The target is a DUF1795 domain-containing protein from Pseudomonadota, possibly a single domain of it: MRQRYFLIEPQYSDPDTFCHFTVGSDRVRASIHIYAKIPMLLGAVSALEAESLSEESPPVDERCRAKDDEIFDFQLTVMPHEEGKRVLRFSIFQDWLDDGAPFRADIRFHLNPDDAAQFAKELKAWCSKPLYAFVWKGD

Its site combines strands, nearby loops and a helical stretch. The starting binder is a 117-residue nanobody: QVQLQESGGGLVQAGGSLRLSCKASGIILSIHITTWYRQAPGKERELVALIFSDGDTITVDSVKGRFTISRDNVQNTVYLEMNNLKPEDTAVYYCNAYDRDTFVHYWGQGTQVTVSS

Here is the predicted structure of the unmutated complex.
């Protein structure tokens, strides 16, 4: 893969707002529009700032229900280290829509320590003032 | 002092083409992430395309295949080439430069694009 990227596009400047999450590369992309509580992403920041090598974070978990039978789900989990790298897990699930096209994606980025630290710093800064898109690239 | 200046907007017929420019002074765009946003009347500002410092690009699905972002490092300018324009592309287009080390965003004042049917 040439590049790995993560985007968050908030609809409004409020800390709770619909967001368009995109995870992927120029070859593979998963995205979801979901109501998100932006400050909850600081859970991933805290997990990356912690130096635990063996435990995964609780997922940073955004869900909404468009109707009683439709579920939209985005999760970001900081996984245990693998061979000295931090592992970010992105889980996207979109259940049944009117057009009948449900999908699930599970995407993992293995980051060296410097890249993981930079991701945490950028995400932390963005969460304090989420006026514009969060844009991050790993490669 | 940092300035971003958009230009190249105007009135164009549907199916036509325009090239927007974002010229920077006071910063070097090749070490920033540069993003084009647009805002239609009564709508929220939305991301259109971006270019990373290494030259990789992302374009949103609604304009993919029609819009291309590029950068000229000598002129310190980022471009948005817009082809096969549609009335729904009518908006003010804004340039943003983001410094990943300081987390600072710089904005231009925008350029109007109007696509008539």
């Amino acid at each position: 893969m040439r590049q790995r990227y993560f985007l968050i596009e908030p609809q409004y400047s409020d800390p709770d707002t619909f967001c368009h999450f995109t995870v992927g590369s120029d070859r593979v992309r998963a995205s979801i529009h979901i109501y998100a509580k932006i400050p909850m992403l600081l859970g991933a920041v805290s997990a990356l700032e912690a130096e635990s090598l063996s435990e995964e974070s609780p997922p940073v978990d955004e869900r909404c229900r468009a109707k009683d039978d439709e579920i939209f789900d985005f999760q970001l989990t900081v996984m245990p280290h693998e061979e000295g790298k931090r592992v970010l897990r992105f889980s996207i699930f979109q259940d049944w829509l009117d057009d009948g096209a449900p999908f699930r994606a599970d995407i993992r980025f293995h980051l060296n320590p410097d890249d993981a630290a930079q991701f945490a710093k950028e995400l932390k800064a963005w969460c304090s003032k989420p006026l514009y898109a969060f844009v991050w690239k790993g490669d | 002092q940092v300035q971003l200046q958009e230009s190249g907007g105007g009135l164009v017929q549907a199916g036509g083409s325009l090239r927007l420019s974002c010229k920077a002074s006071g910063i070097i765009l090749s070490i920033h992430i540069t993003t084009w946003y647009r805002q239609a009347p009564g709508k929220e500002r939305e991301l259109v395309a971006l270019i990373f410092s290494d030259g990789d690009t992302i374009t949103v699905d609604s304009v993919k295949g029609r819009f291309t972002i590029s950068r000229d490092n000598v002129q310190n300018t980022v471009y948005l080439e817009m082809n096969n324009l549609k009335p729904e592309d009518t908006a003010v287009y804004y340039c943003n430069a983001y410094d990943r080390d300081t987390f600072v965003h710089y904005w231009g004042q925008g350029t109007q694009v109007t696509v008539s049917s």

Numbering runs sequentially along each chain, not by an antibody scheme. The target's strands supply Tyr5, Leu7, Val135 and Lys137, its loops Gln3, Tyr132 and Ala133, and the helical stretch Gln118, Lys121, Glu122 and Ala125. All structures and mutation outcomes here come from computation, not measurement.

The first step puts isoleucine in place of Phe103, a CDR3 residue resting against the target's Lys121, Glu122 and Ala125. The predicted effect on binding is strongly favorable, and this becomes the current lead. Ile103 still touches Lys121 and Glu122, while the binder's Tyr98 gains packing and a hydrogen bond with Glu122. The smaller side chain may let CDR3 settle better against the helix.

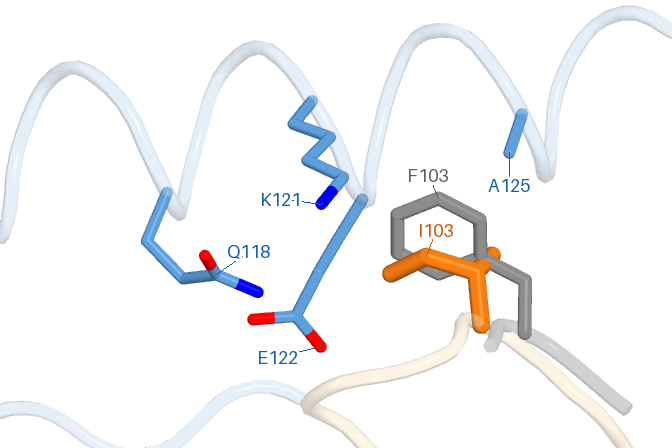
Isoleucine (orange) in place of Phe103 (gray), with target Gln118, Lys121, Glu122 and Ala125 in blue. Each close-up shows one of several predicted models, with close polar atoms joined by dashes; only those that persist from model to model count as bonds in the text.

Next comes arginine in place of Ile33, which touches target Val135 from CDR1. With this mutation, predicted binding goes up, and it is carried forward. Arg33 keeps the packing and adds a hydrogen bond to the Val135 backbone, which probably outweighs some contacts lost by the binder's Asp56 and Arg100.

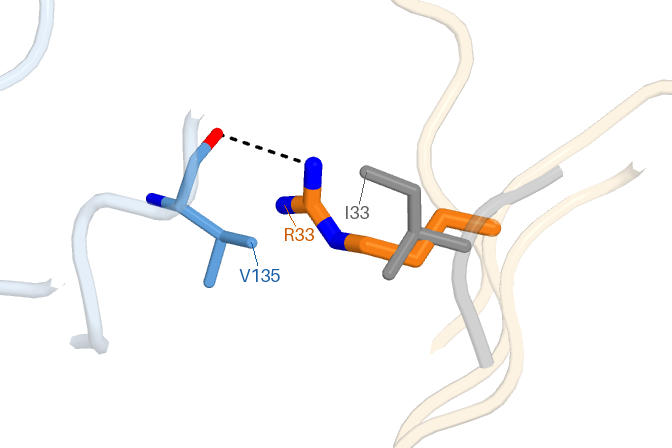
Arginine in place of Ile33, beside target Val135.

The third step changes CDR2, with isoleucine in place of Leu50, proline in place of Ser53 and phenylalanine in place of Asp56. Leu50 touches target Val135, Ser53 has no consistent partner, and Asp56 forms a salt bridge with target Lys137. Modelled engagement improves, and all three join the current lead. Ile50 stays on Val135, Pro53 makes no lasting contact, and Phe56 lies across target Gln3, Tyr5 and Lys137. That broader packing may explain the gain, though no mutation is isolated.

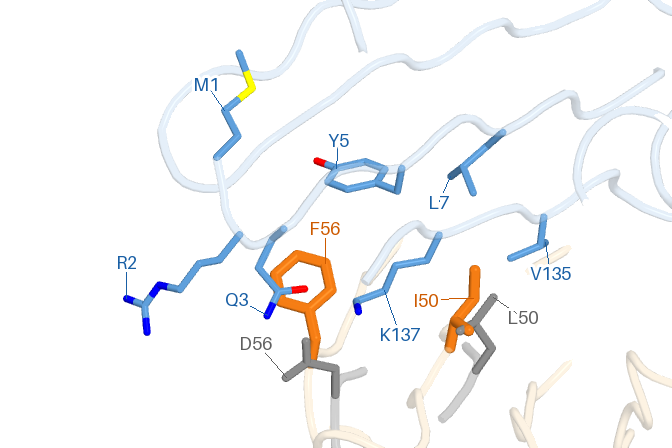
Phenylalanine in place of Asp56 and isoleucine in place of Leu50, near target Gln3, Tyr5, Val135 and Lys137.

Isoleucine then goes in place of Asp54, another CDR2 residue that pairs with target Lys137. This binder is predicted to fall far short of the current lead and is dropped. It cannot be placed reliably on the target, plausibly because Lys137 loses its remaining salt bridge.

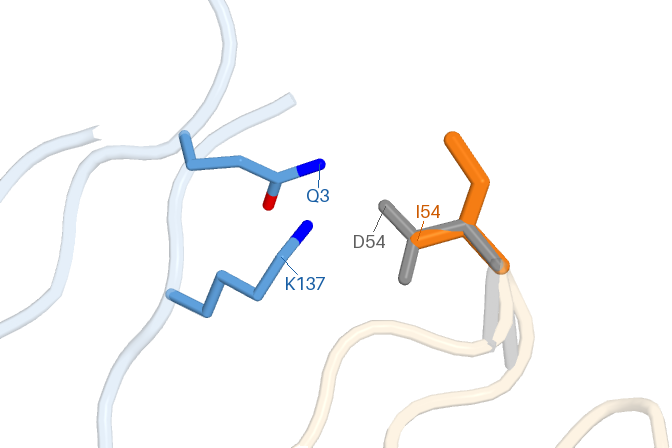
Isoleucine in place of Asp54, overlaid on the earlier pose near target Gln3 and Lys137.

The fifth step combines valine in place of Asp54, phenylalanine in place of Arg100 and glutamate in place of Asp101. Asp54 pairs with target Lys137; in CDR3, Arg100 pairs with target Glu122 and contacts Gln118, while Asp101's backbone bonds to target Lys121. The mutations make expected binding much worse and are discarded. No dependable pose emerges, and removing the charges behind both salt bridges is a likely cause.

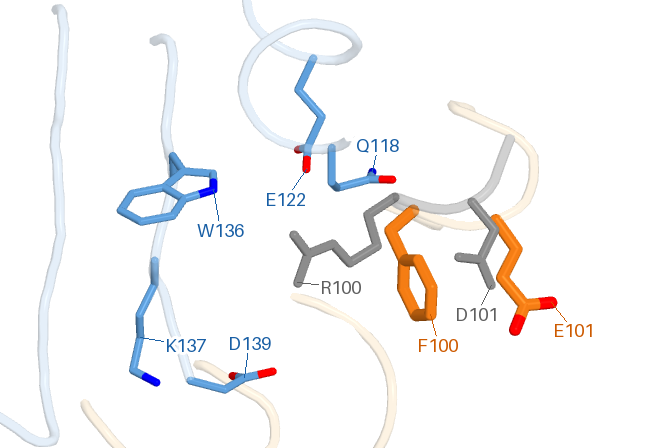
Phenylalanine in place of Arg100 and glutamate in place of Asp101, overlaid on the earlier pose near target Gln118 and Glu122.

Next are threonine in place of Arg33 and leucine in place of Ile50, both at target Val135, plus tryptophan in place of Tyr98, which bonds to target Glu122. The computed call is unfavorable, so the current lead stands. Leu50 keeps its packing, but Thr33 only grazes Val135 and Trp98 hardly reaches Glu122. The missing hydrogen bonds may cost more than new packing elsewhere returns.

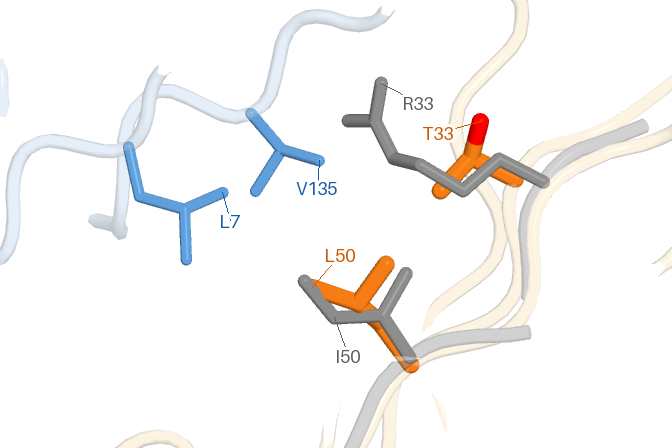
Leucine in place of Ile50 and threonine in place of Arg33, near target Leu7 and Val135.

The seventh step puts arginine in place of Phe52, a CDR2 ring lying on target Val135 and Lys137. Predicted binding goes down sharply, and phenylalanine stays. The pose is uncertain, but arginine presumably sacrifices flat, nonpolar packing while bringing positive charge near the lysine.

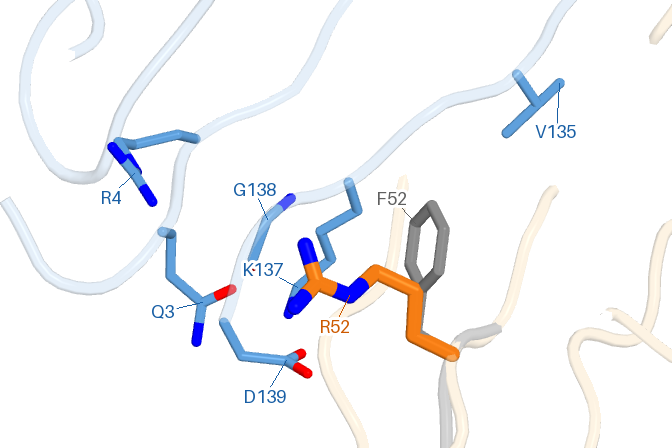
Arginine in place of Phe52, overlaid on the earlier pose near target Val135 and Lys137.

Phenylalanine is then tried in place of Asp101, whose backbone bonds to target Lys121. Modelled engagement is comparable to that of the current lead, which is retained. Phe101 makes the same bond, suggesting that the side chain matters little here. Binder Glu44 loses touch with target Tyr12, and binder Ile103 with target Ala125, at no evident cost.

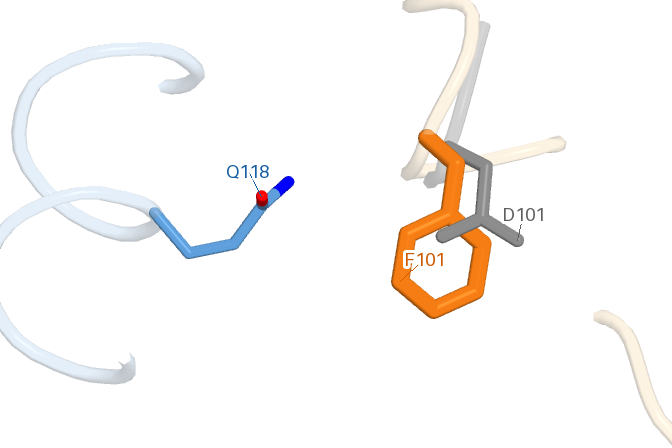
Phenylalanine in place of Asp101, near target Gln118.

The ninth step puts lysine in place of Arg33, which packs against target Val135 and bonds to its backbone. This binder is predicted to underperform the current lead and is set aside. Lys33 keeps both interactions, and although binder Ile103 leaves target Ala125, that seemed harmless in the previous step. The contacts do not explain this result.

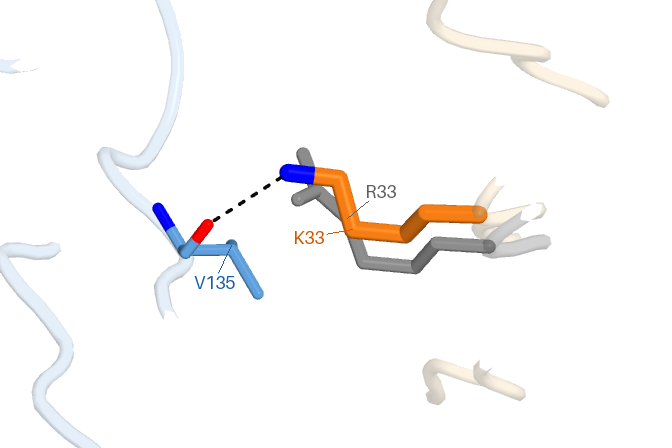
Lysine in place of Arg33, beside target Val135.

Leucine in place of Arg33, asparagine in place of Phe52 and histidine in place of Asp54 together alter the cluster around target Val135 and Lys137. They make expected binding much worse, and none is kept. The binder finds no reliable placement, perhaps because a hydrogen bond donor, a packing ring and a negative charge disappear at once.

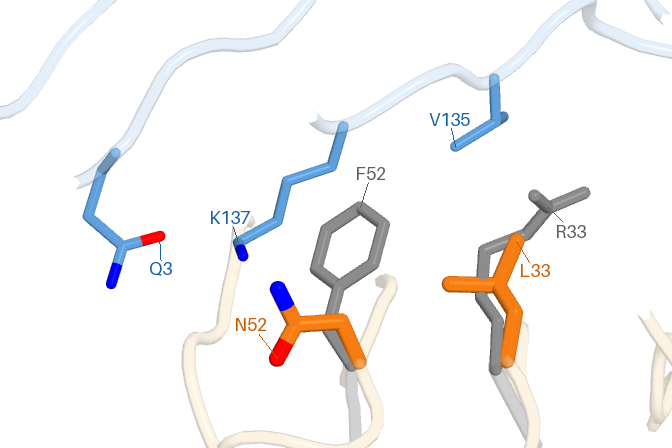
Asparagine in place of Phe52 and leucine in place of Arg33, overlaid on the earlier pose near target Val135 and Lys137.

The eleventh step puts aspartate in place of Arg33, glutamine in place of Phe56 and glutamate in place of Ile103. The old residues touch, respectively, the target's Val135, its patch around Tyr5, and its helix. The computed call is strongly unfavorable, leaving the current lead unchanged. No trustworthy pose results. Repulsion between Glu103 and target Glu122 could contribute, as could lost packing at any of these positions.

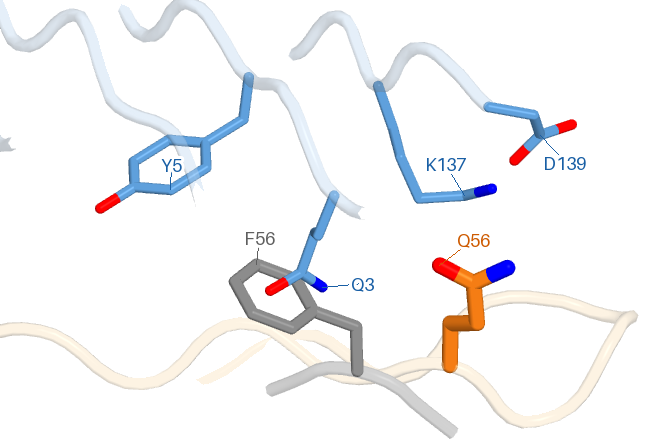
Glutamine in place of Phe56, near target Gln3, Tyr5 and Lys137.

Next come valine in place of Ile58, which rests on target Tyr5 and Leu7, with glycine in place of Tyr98 and lysine in place of Arg100, both partners of target Glu122. Predicted binding drops steeply, and the set is rejected. The binder's placement is unresolved. Glycine removes Tyr98's side chain and may loosen CDR3, but its share of the loss is unknown.

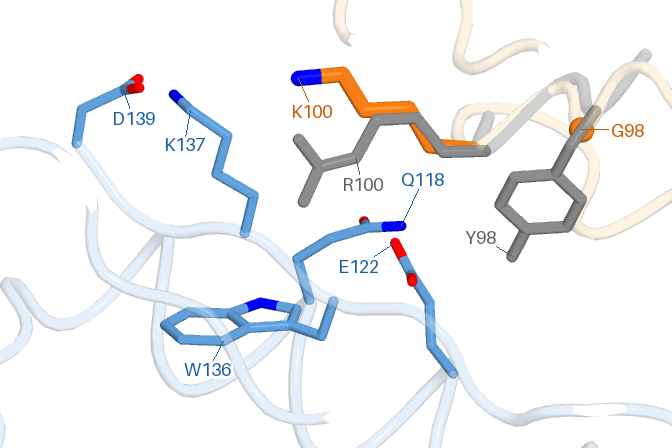
Lysine in place of Arg100 and glycine in place of Tyr98, near target Gln118 and Glu122.

The thirteenth step puts threonine in place of Ile58, the CDR2 contact with target Tyr5 and Leu7. Modelled engagement is reduced, so isoleucine remains. Thr58 has no stable hold on the target, probably being too small and polar for this hydrophobic patch.

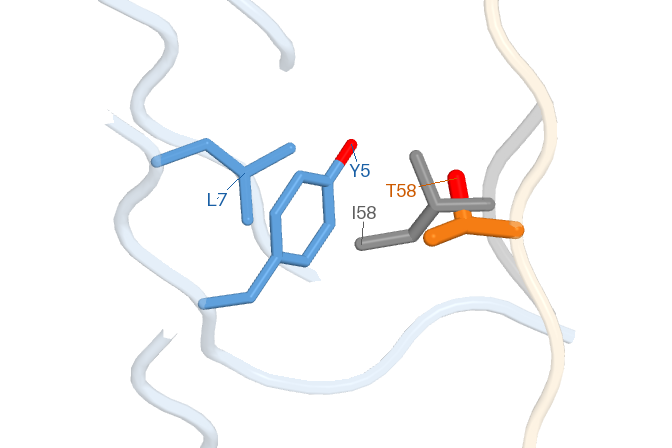
Threonine in place of Ile58, near target Tyr5 and Leu7.

Tryptophan then goes in place of Phe56, which covers target Gln3, Tyr5 and Lys137. This binder is predicted to perform like the current lead and does not replace it. Trp56 touches the same residues, so the larger ring apparently fits without adding anything useful.

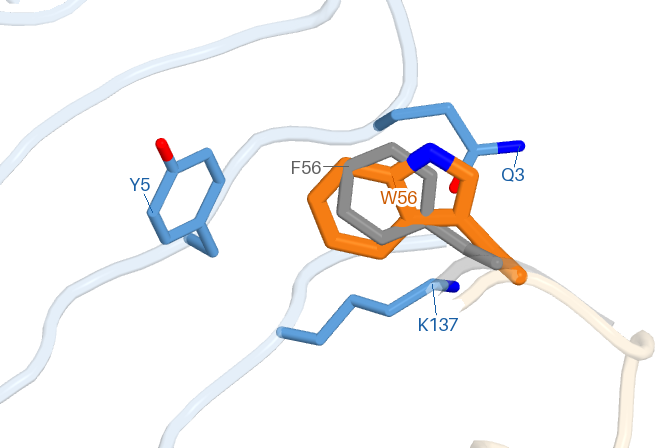
Tryptophan in place of Phe56, near target Gln3, Tyr5 and Lys137.

The fifteenth step puts tyrosine in place of Phe52, the ring on target Val135 and Lys137. The mutation makes expected binding much worse and is not kept. Tyr52 still touches Lys137 but loses Val135. There may be no room or bonding partner for the hydroxyl where phenylalanine sits.

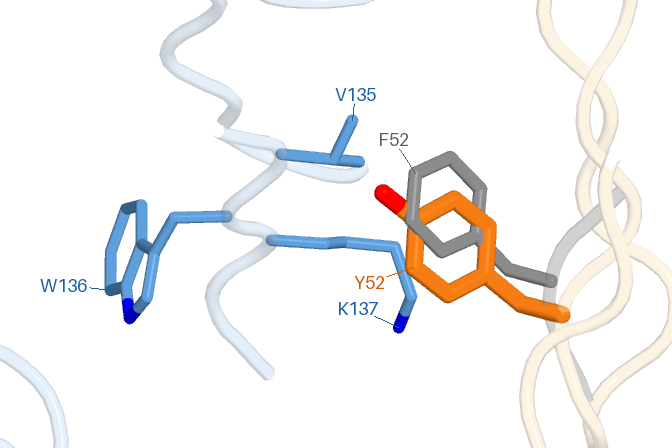
Tyrosine in place of Phe52, near target Val135, Trp136 and Lys137.

Another combination puts leucine in place of Ile50 at target Val135, aspartate in place of Phe56 at the target's Tyr5 patch, and tyrosine in place of Ile103 at its helix. The computed call is strongly unfavorable, and the current lead stands. Leu50 keeps Val135, while Asp56 regains its salt bridge with target Lys137 but gives up Gln3 and Tyr5. Tyr103 contacts the helix, yet binder Tyr98 loses target Glu122. This echoes the first step and suggests that a ring at 103 hinders Tyr98, though the mutations cannot be separated.

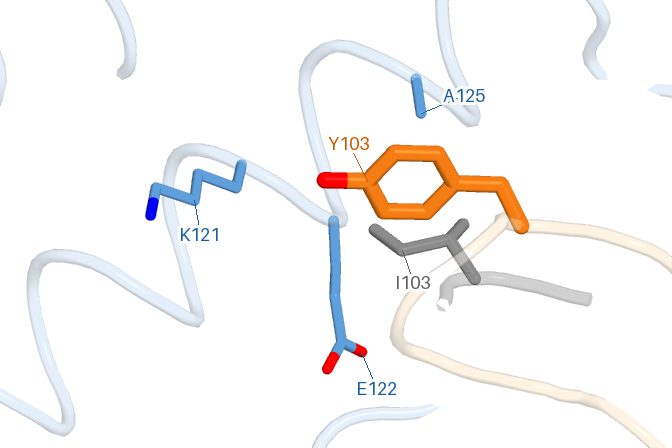
Tyrosine in place of Ile103, near target Lys121, Glu122 and Ala125.

The best design overall comes from the third step and carries Arg33, Ile50, Pro53, Phe56 and Ile103. Its interface is modelled with confidence, and it is predicted to bind far better than the starting nanobody: QVQLQESGGGLVQAGGSLRLSCKASGIILSIHRTTWYRQAPGKERELVAIIFPDGFTITVDSVKGRFTISRDNVQNTVYLEMNNLKPEDTAVYYCNAYDRDTIVHYWGQGTQVTVSS

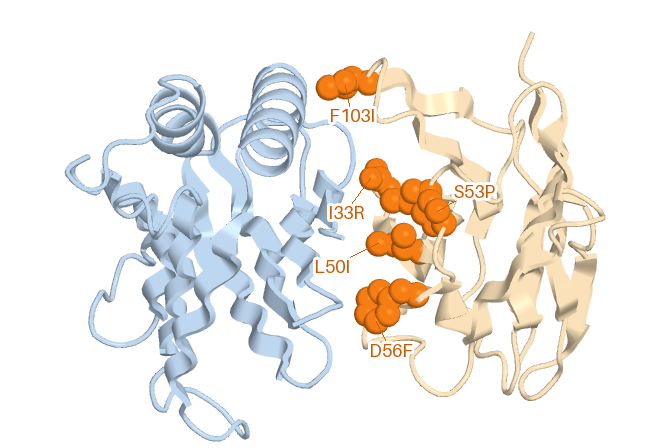
The final complex, with the target pale blue, the binder pale orange and side chains that differ from the start as orange spheres.

Along the target's strands, the predictions favor nonpolar packing with well-placed polar anchors. Target Val135 takes the binder's Ile50 and Phe52, with Arg33 bonding to its backbone, and target Lys137 takes the negative charge of Asp54. The target's Tyr5 patch suits isoleucine at binder position 58 and either phenylalanine or tryptophan at 56. At the helix, the predictions favor aliphatic Ile103, with binder Tyr98 and Arg100 engaging target Glu122. Framework contacts, such as binder Tyr37 and Trp107 on target Tyr132, remain untested, while binder position 101 tolerates phenylalanine.

The predictions argue against tyrosine or arginine at binder position 52, a hydrophobic residue at 54, threonine at 58 and an aromatic ring at 103. At position 33, even lysine falls short of arginine.